# Designing a nanobody against Internal head protein

The nanobody covers a surface of Internal head protein made mostly of loops, where aromatic rings lie among polar and charged side chains.

Target: MYTFDELKAAAQPLLDAMFKARNGGAFENEFFETVFVLEKGRKYHRIVQDTRNKQTGEMFDQRSVAGFLDNDGNILKAAGWKAPAKGIRGNIFNNPENAIDRSGYVRYLR

Starting nanobody: EVQLVESGGGLVQAGGSLRLSCAASGFSISFMLVDWYRQAPGKQRVVVASILKKGTAFYSNSVKGRFTISRDNAKNTVYLQMNSLKPEDTAVYYCAALLDAIGDYPAGVYWGQGTQVTVSS

Structure prediction before any mutation:
Amino acid sequence: MYTFDELKAAAQPLLDAMFKARNGGAFENEFFETVFVLEKGRKYHRIVQDTRNKQTGEMFDQRSVAGFLDNDGNILKAAGWKAPAKGIRGNIFNNPENAIDRSGYVRYLR
Amino acid sequence: EVQLVESGGGLVQAGGSLRLSCAASGFSISFMLVDWYRQAPGKQRVVVASILKKGTAFYSNSVKGRFTISRDNAKNTVYLQMNSLKPEDTAVYYCAALLDAIGDYPAGVYWGQGTQVTVSS
């Protein structure tokens, strides 16, 4: 079990991979980009996505959930804003890129 | 299944107007951030207009003042009104949408098939 500060630091590679997947390739947009931040919870921490103006840095408050982490660094898909779906999709300490799809969302279980 | 279908393209003389439609099915466009892209022959696909979920719109400098993006949630459709068309606007126009994650629903980026716009001099 890790502290939130430890999880936040260790999760940065996952958040960077989500950013790259969402904002690169064919959906690249010169006006805005999607950013991902980890928001502290109790049992689960929320991965929040929002929209940022690429030139000014202004946040547009388009917040939605992209996934969750638990206190062991496990990656979970959202069932909604408040809670994860069942099933662990990966872990931030074990090739976290494998837990996300090509659009930067936490993938479905197979 | 989420689908986007573009329509409204065609041949038009310079100075004319066209209205493109991007009809969504399988999910509400109120949960989607929607872009219009265009790709001219031999060129990269570029965004020309975007509309955020809350209705804020953005335009490339090449179309600002001539094109208007709008959203009609009741019709589940996004529009691109193109006025004062120029030959350099000739391209295949695509709508693309980013669907937010909700539960086990497959979030992601969705593309239409494109609609040809040809502006003759």
């Amino acid at each position: 079990m890790y502290t939130f500060d430890e999880l936040k630091a260790a999760a940065q590679p996952l958040l960077d991979a989500m950013f790259k997947a969402r904002n690169g390739g064919a959906f690249e947009n010169e006006f805005f980009e999607t950013v991902f931040v980890l928001e502290k919870g109790r049992k689960y921490h929320r991965i929040v996505q929002d929209t940022r103006n690429k030139q000014t840095g202004e946040m547009f408050d388009q917040r939605s959930v992209a996934g969750f982490l638990d206190n062991d660094g496990n990656i979970l898909k959202a069932a909604g804003w408040k809670a994860p779906a069942k099933g662990i999709r990966g872990n931030i300490f074990n090739n976290p890129e494998n837990a996300i799809d090509r659009s930067g969302y936490v993938r479905y279980l197979r | 299944e989420v689908q986007l279908v573009e329509s409204g393209g065609g041949l038009v003389q310079a100075g004319g107007s066209l209205r493109l439609s991007c009809a969504a099915s399988g999910f509400s466009i109120s949960f989607m951030l929607v872009d219009w892209y265009r790709q001219a022959p031999g060129k990269q696909r570029v965004v020309v207009a975007s509309i955020l979920k809350k209705g804020t719109a953005f335009y490339s400098n090449s179309v600002k003042g001539r094109f208007t993006i709008s959203r009609d949630n009741a019709k589940n459709t996004v529009y691109l009104q193109m006025n004062s068309l120029k030959p350099e606007d000739t391209a295949v126009y695509y709508c693309a949408a980013l669907l937010d994650a909700i539960g086990d629903y497959p979030a992601g980026v969705y593309w239409g098939q494109g609609t040809q716009v040809t502006v003759s001099s």

All structures and outcomes here are computed, and none has been checked by experiment. Numbering runs sequentially along each chain, not by an antibody scheme, and residues are the nanobody's unless marked as the target's. Each design is compared with the baseline, the best design so far.

## 1. F58Y, Y59N

How do these CDR2 mutations fare?

Prediction: The design ranks lower. Y58 keeps target F31 and F60 and adds target F32, while position 59 stays peripheral. Losses elsewhere, including K54's salt bridge to target D61, may outweigh that gain.

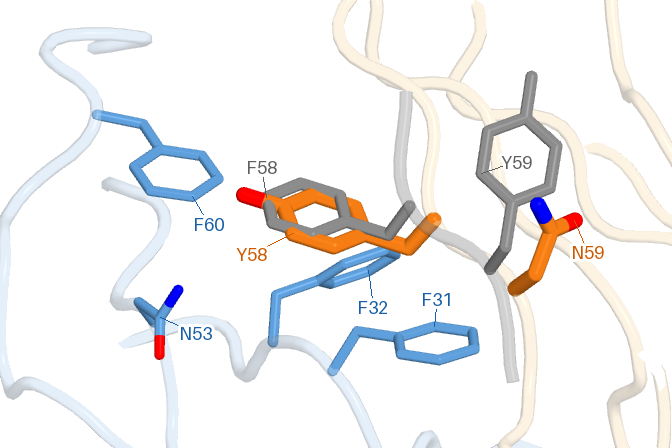
F58Y and Y59N near target F31, F32 and F60, with old side chains gray, new ones orange and target residues blue. These views use one predicted model apiece and draw its polar contacts as dashes; only those that persist from model to model count as bonds in the text.

## 2. S50Y, F58L

What if CDR2 gains one ring and loses another?

Prediction: It is predicted to bind worse. Y50 retains the hydrogen bond to target N29, but both positions stop packing against target F31, and L58 also leaves target F60. Poorer coverage of these rings is a plausible cause.

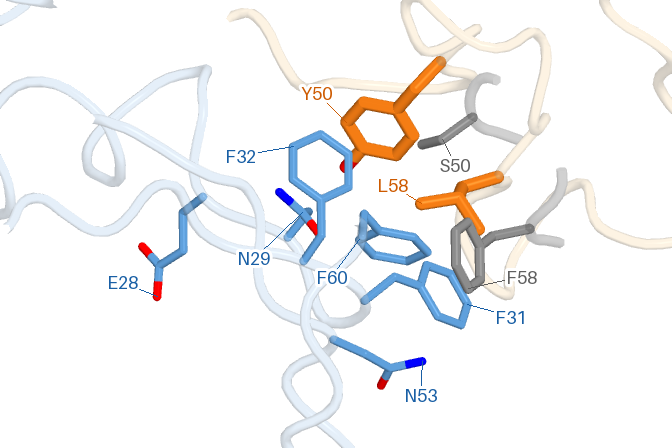
S50Y and F58L beside target N29, F31, F32 and F60.

## 3. L33D, V109L

What follows from aspartate in CDR1 and leucine in CDR3?

Prediction: The pair ranks far lower, with no reliable placement. In the baseline, L33 rests against target F32 and V109 against target F27. A carboxylate beside a nonpolar ring may be costly, though neither mutation is tested alone.

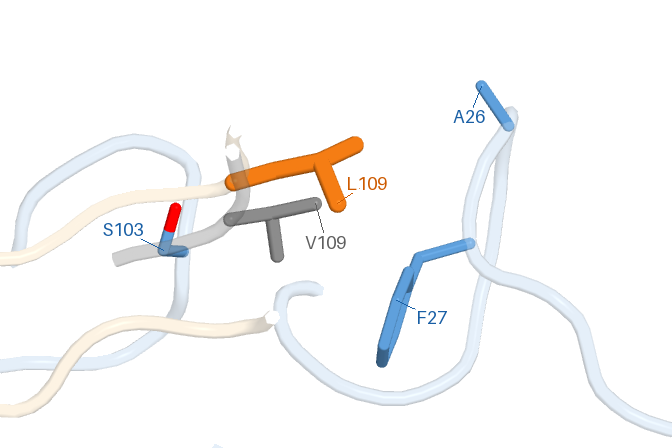
V109L overlaid on the baseline pose near target F27 and S103.

## 4. L52F, F58M

Are these hydrophobic CDR2 residues interchangeable?

Prediction: The design comes out behind, and its pose is uncertain. L52 originally fits against target F32, F60 and Q62, and F58 against target F31 and F60. A rigid ring at 52 might crowd this cluster.

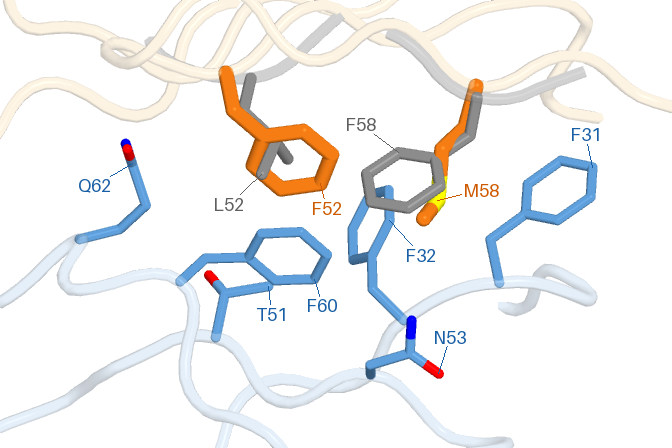
L52F and F58M among target F31, F32, F60 and Q62.

## 5. L33R, F58R

How do arginines in CDR1 and CDR2 compare?

Prediction: They rank higher, and this design becomes the baseline. R58 keeps target F31 and F60 and adds target F32, whereas R33 only grazes the target F32 that leucine covered. Arginine's long stem and flat cationic tip can suit aromatic rings, but neither mutation can be credited separately.

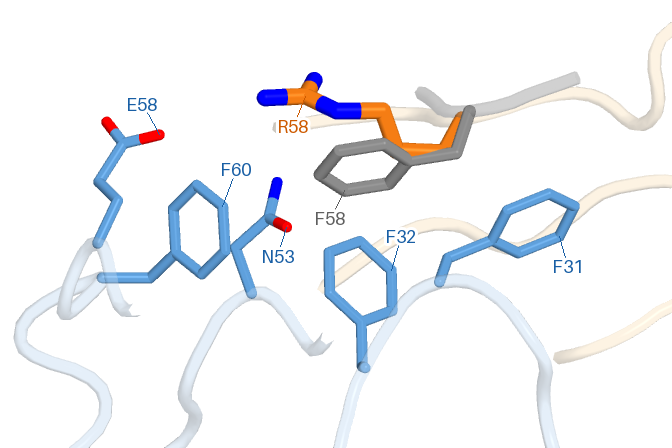
F58R beside target F31, F32, E58 and F60.

## 6. R58G, A101S, I102S, V109L

What does glycine at 58 do alongside these CDR3 mutations?

Prediction: The set is predicted to destabilize the complex. G58 gives up most of the aromatic packing, a likely cost. The serines, like their predecessors, scarcely engage, and L109 keeps target F27 but loses target S103.

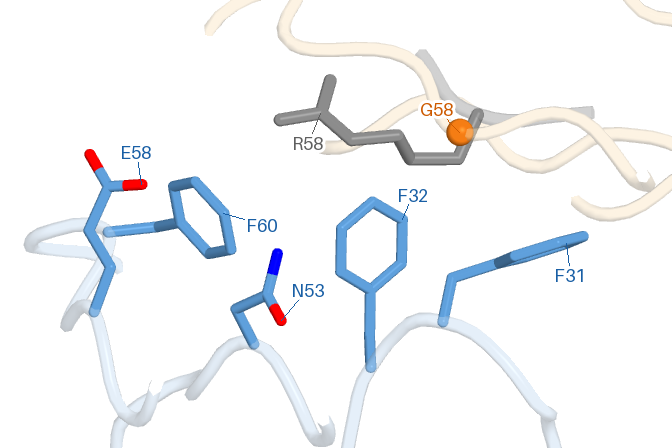
R58G near target F31, F32 and F60.

## 7. S50R, R58Y, Y59W, V109I

How does a bulkier CDR2 fare with isoleucine at 109?

Prediction: It falls far behind and cannot be placed confidently. The small S50 hydrogen-bonds to target N29 while nestling against target F31 and F32, so arginine may not fit. R58's aromatic packing is also at stake.

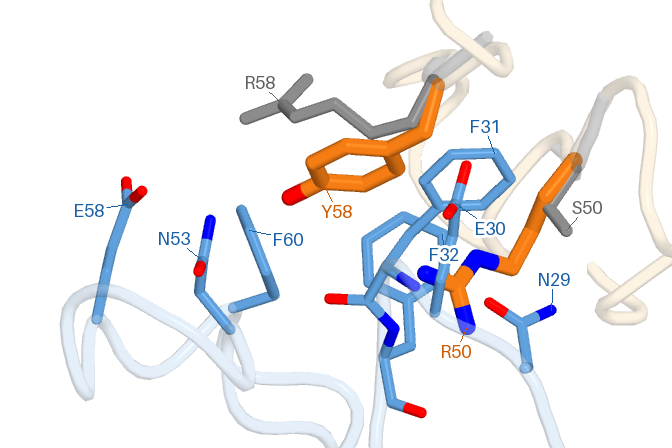
S50R and R58Y overlaid on the baseline pose near target N29, F31, F32 and F60.

## 8. T56Y, A101D, G108E, V109M

What comes of acidic CDR3 residues plus larger side chains at 56 and 109?

Prediction: The design is predicted to bind better, and all four mutations carry forward. Where glycine offered little, E108 forms a salt bridge with target R102. Y56 and M109 keep target F60 and F27 respectively, while D101 has no steady partner. The pose shifts and R58 pairs with target E58, so complementary charges may explain the gain.

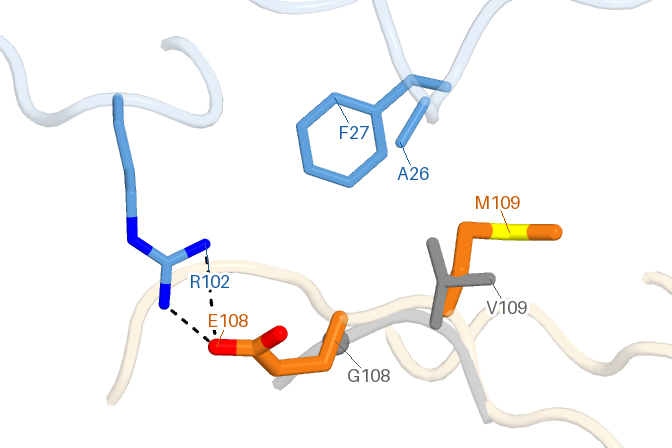
V109M and G108E near target F27 and R102, with the old binder overlaid on the new pose.

## 9. L98W, A107I

What happens with larger hydrophobic residues in CDR3?

Prediction: They rank far lower, leaving no dependable pose. L98 and A107 both already lie against target F27, and A107's backbone hydrogen-bonds to target S103. Extra bulk may overfill this space.

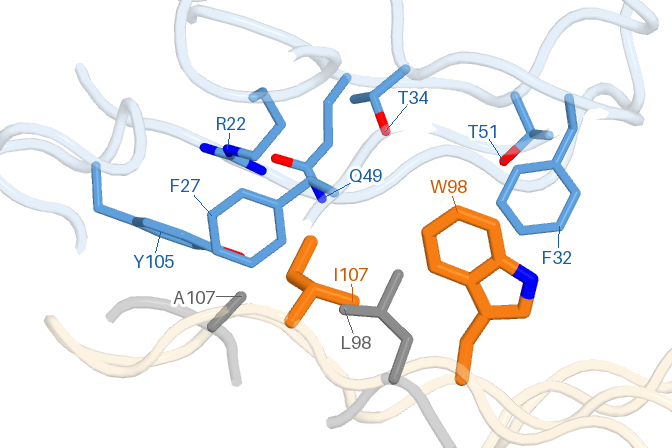
A107I and L98W near target R22, F27 and Y105.

## 10. K53N, R58H, G103Y, A107S

How does this mix of CDR2 and CDR3 mutations compare?

Prediction: It comes out behind. H58 loses target F60 and the salt bridge to target E58, and N53 barely reaches target Q62. Y103 gains packing around target A79, and S107 trades target F27 and S103 for target R22 and Y105, apparently without making up the difference.

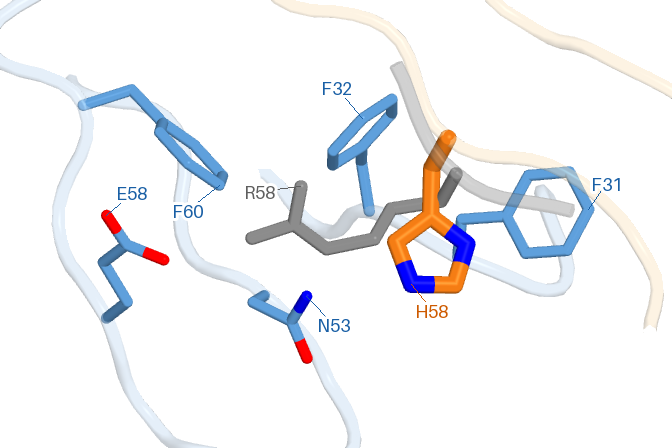
R58H beside target F31, F32, E58 and F60.

## 11. R33Y, S50D, Y56L, D104G

What is the effect of changing all three CDRs this way?

Prediction: Binding is predicted to be far worse, with no trustworthy pose. The mutations replace R33 and S50 beside target N29, Y56 on target F60, and D104, which hydrogen-bonds to target Y108. Burying a charge at 50 is one possible penalty.

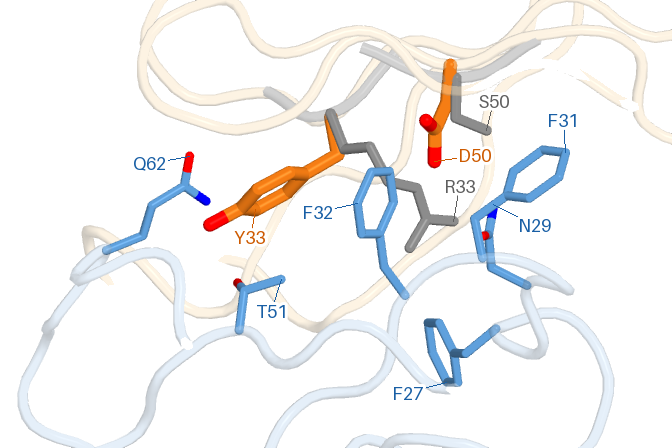
S50D and R33Y overlaid on the baseline pose near target N29, F31 and F32.

## 12. D100E, G103L

What do a longer acid and a leucine do in CDR3?

Prediction: They are predicted to stabilize the complex, and both join the baseline. E100 keeps the salt bridge to target R22 and swaps a backbone hydrogen bond to target Y105 for a side-chain one to target Q49. L103 packs against target A79, replacing glycine's backbone bond to target K77. D101 gains hydrogen bonds to target S64 and Y105, suggesting a better-seated loop.

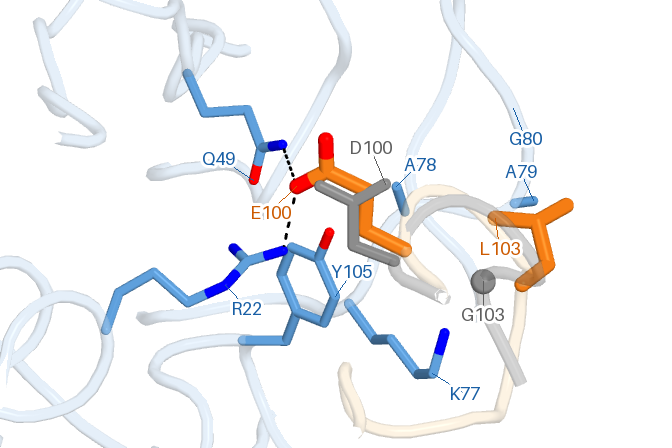
D100E and G103L near target R22, Q49, A79 and Y105.

## 13. R58A, L103G

What if both side chains are trimmed?

Prediction: The design ranks lower. A58 still meets target F31 and F32 but cannot reach target E58 or F60, and G103 loses target A79. E100's salt bridge also disappears, so several losses may contribute.

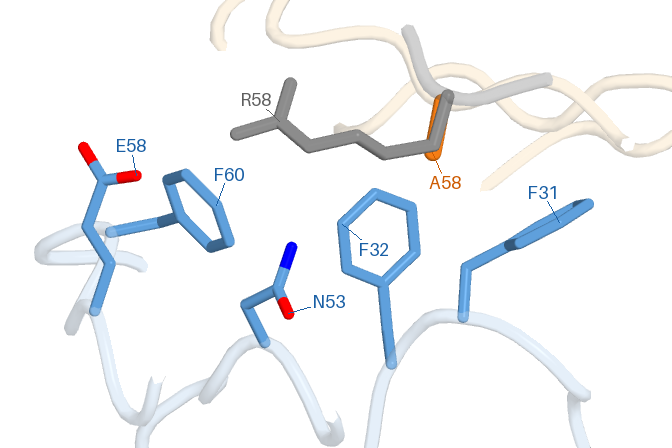
R58A beside target F31, F32, E58 and F60.

## 14. R33H, S50R, A107L, E108R

How does this set, including a charge reversal, fare?

Prediction: It comes out far behind, its placement unresolved. R108 could repel target R102, formerly E108's partner, while R50 and L107 may crowd sites held by small residues. H33 also replaces the arginine lying against target N29.

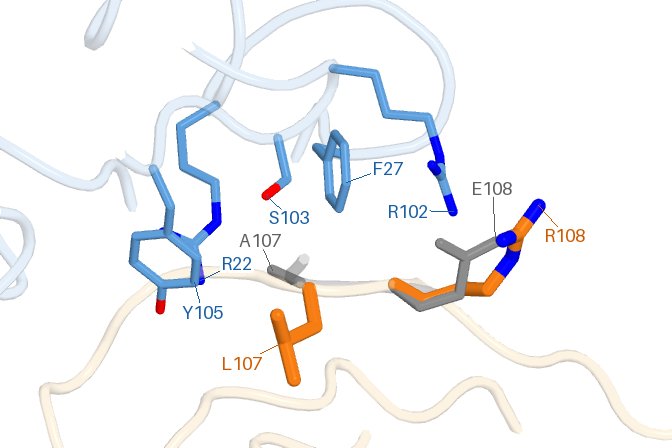
E108R and A107L overlaid on the baseline pose near target F27, R102 and S103.

## 15. R33M, L52N

What if 33 becomes nonpolar and 52 polar?

Prediction: The pair is predicted to destabilize the complex greatly, and no reliable pose emerges. L52 packs among target F32, T51, F60 and Q62, a largely nonpolar niche that asparagine probably suits poorly. Losing R33 beside target N29 may also matter.

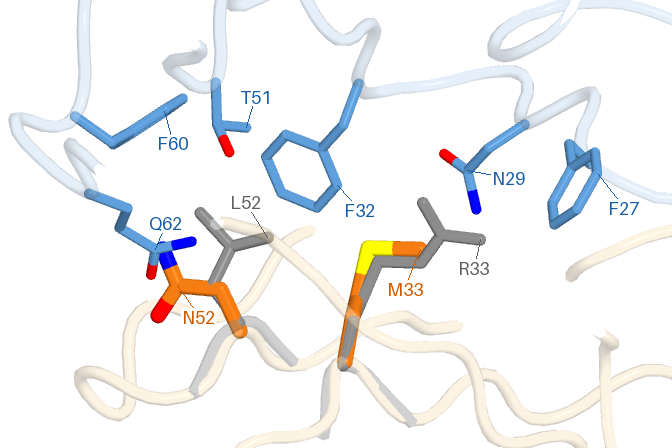
L52N and R33M overlaid on the baseline pose near target N29, F32, F60 and Q62.

## 16. R33D, E100D

How do aspartates at both positions compare?

Prediction: They rank far lower, without a credible pose. R33 had met target N29, and E100 target R22 and Q49. Earlier baselines tolerate D100, whereas D33 also appears in design 3, so suspicion falls mainly on D33.

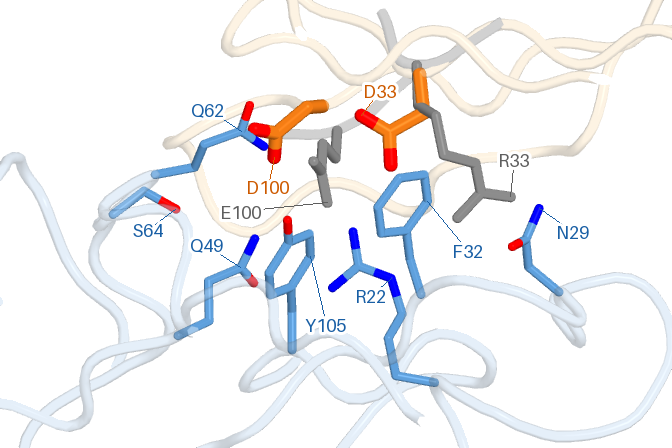
E100D and R33D overlaid on the baseline pose near target R22, N29, F32 and Q49.

## What this target wants

The best overall is design 12, which ranks far higher than the start and carries L33R, T56Y, F58R, D100E, A101D, G103L, G108E and V109M.

Final nanobody: EVQLVESGGGLVQAGGSLRLSCAASGFSISFMRVDWYRQAPGKQRVVVASILKKGYARYSNSVKGRFTISRDNAKNTVYLQMNSLKPEDTAVYYCAALLEDILDYPAEMYWGQGTQVTVSS

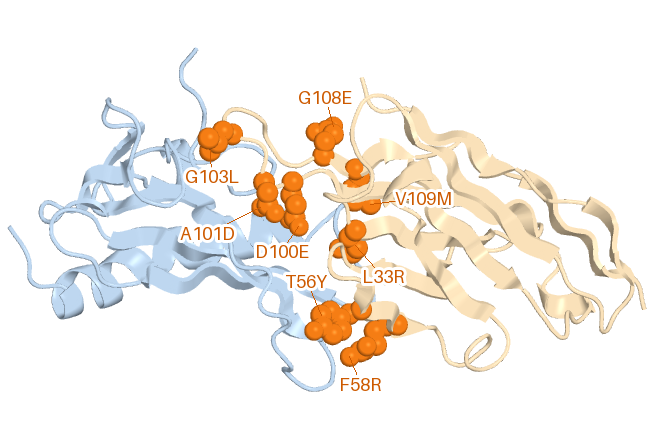
The final complex, with the target pale blue, the binder pale orange and side chains that differ from the start as orange spheres.

Because mutations always come in groups, single-position preferences are inferences. Around target F31, F32 and F60, the predictions favor a small hydrogen-bonding residue at 50, leucine at 52 and arginine at 58, which combines packing with a salt bridge to target E58. Around target F27, they favor nonpolar L98, A107 and M109.

Elsewhere in CDR3, they favor acids at 100, 104 and 108, facing target R22, K77 and R102 respectively, with a hydrogen-bonding D101 and leucine against target A79. They argue against aspartate at 33, bulk or charge at 50, shortening 58, enlarging 98 and 107, and reversing the charge at 108.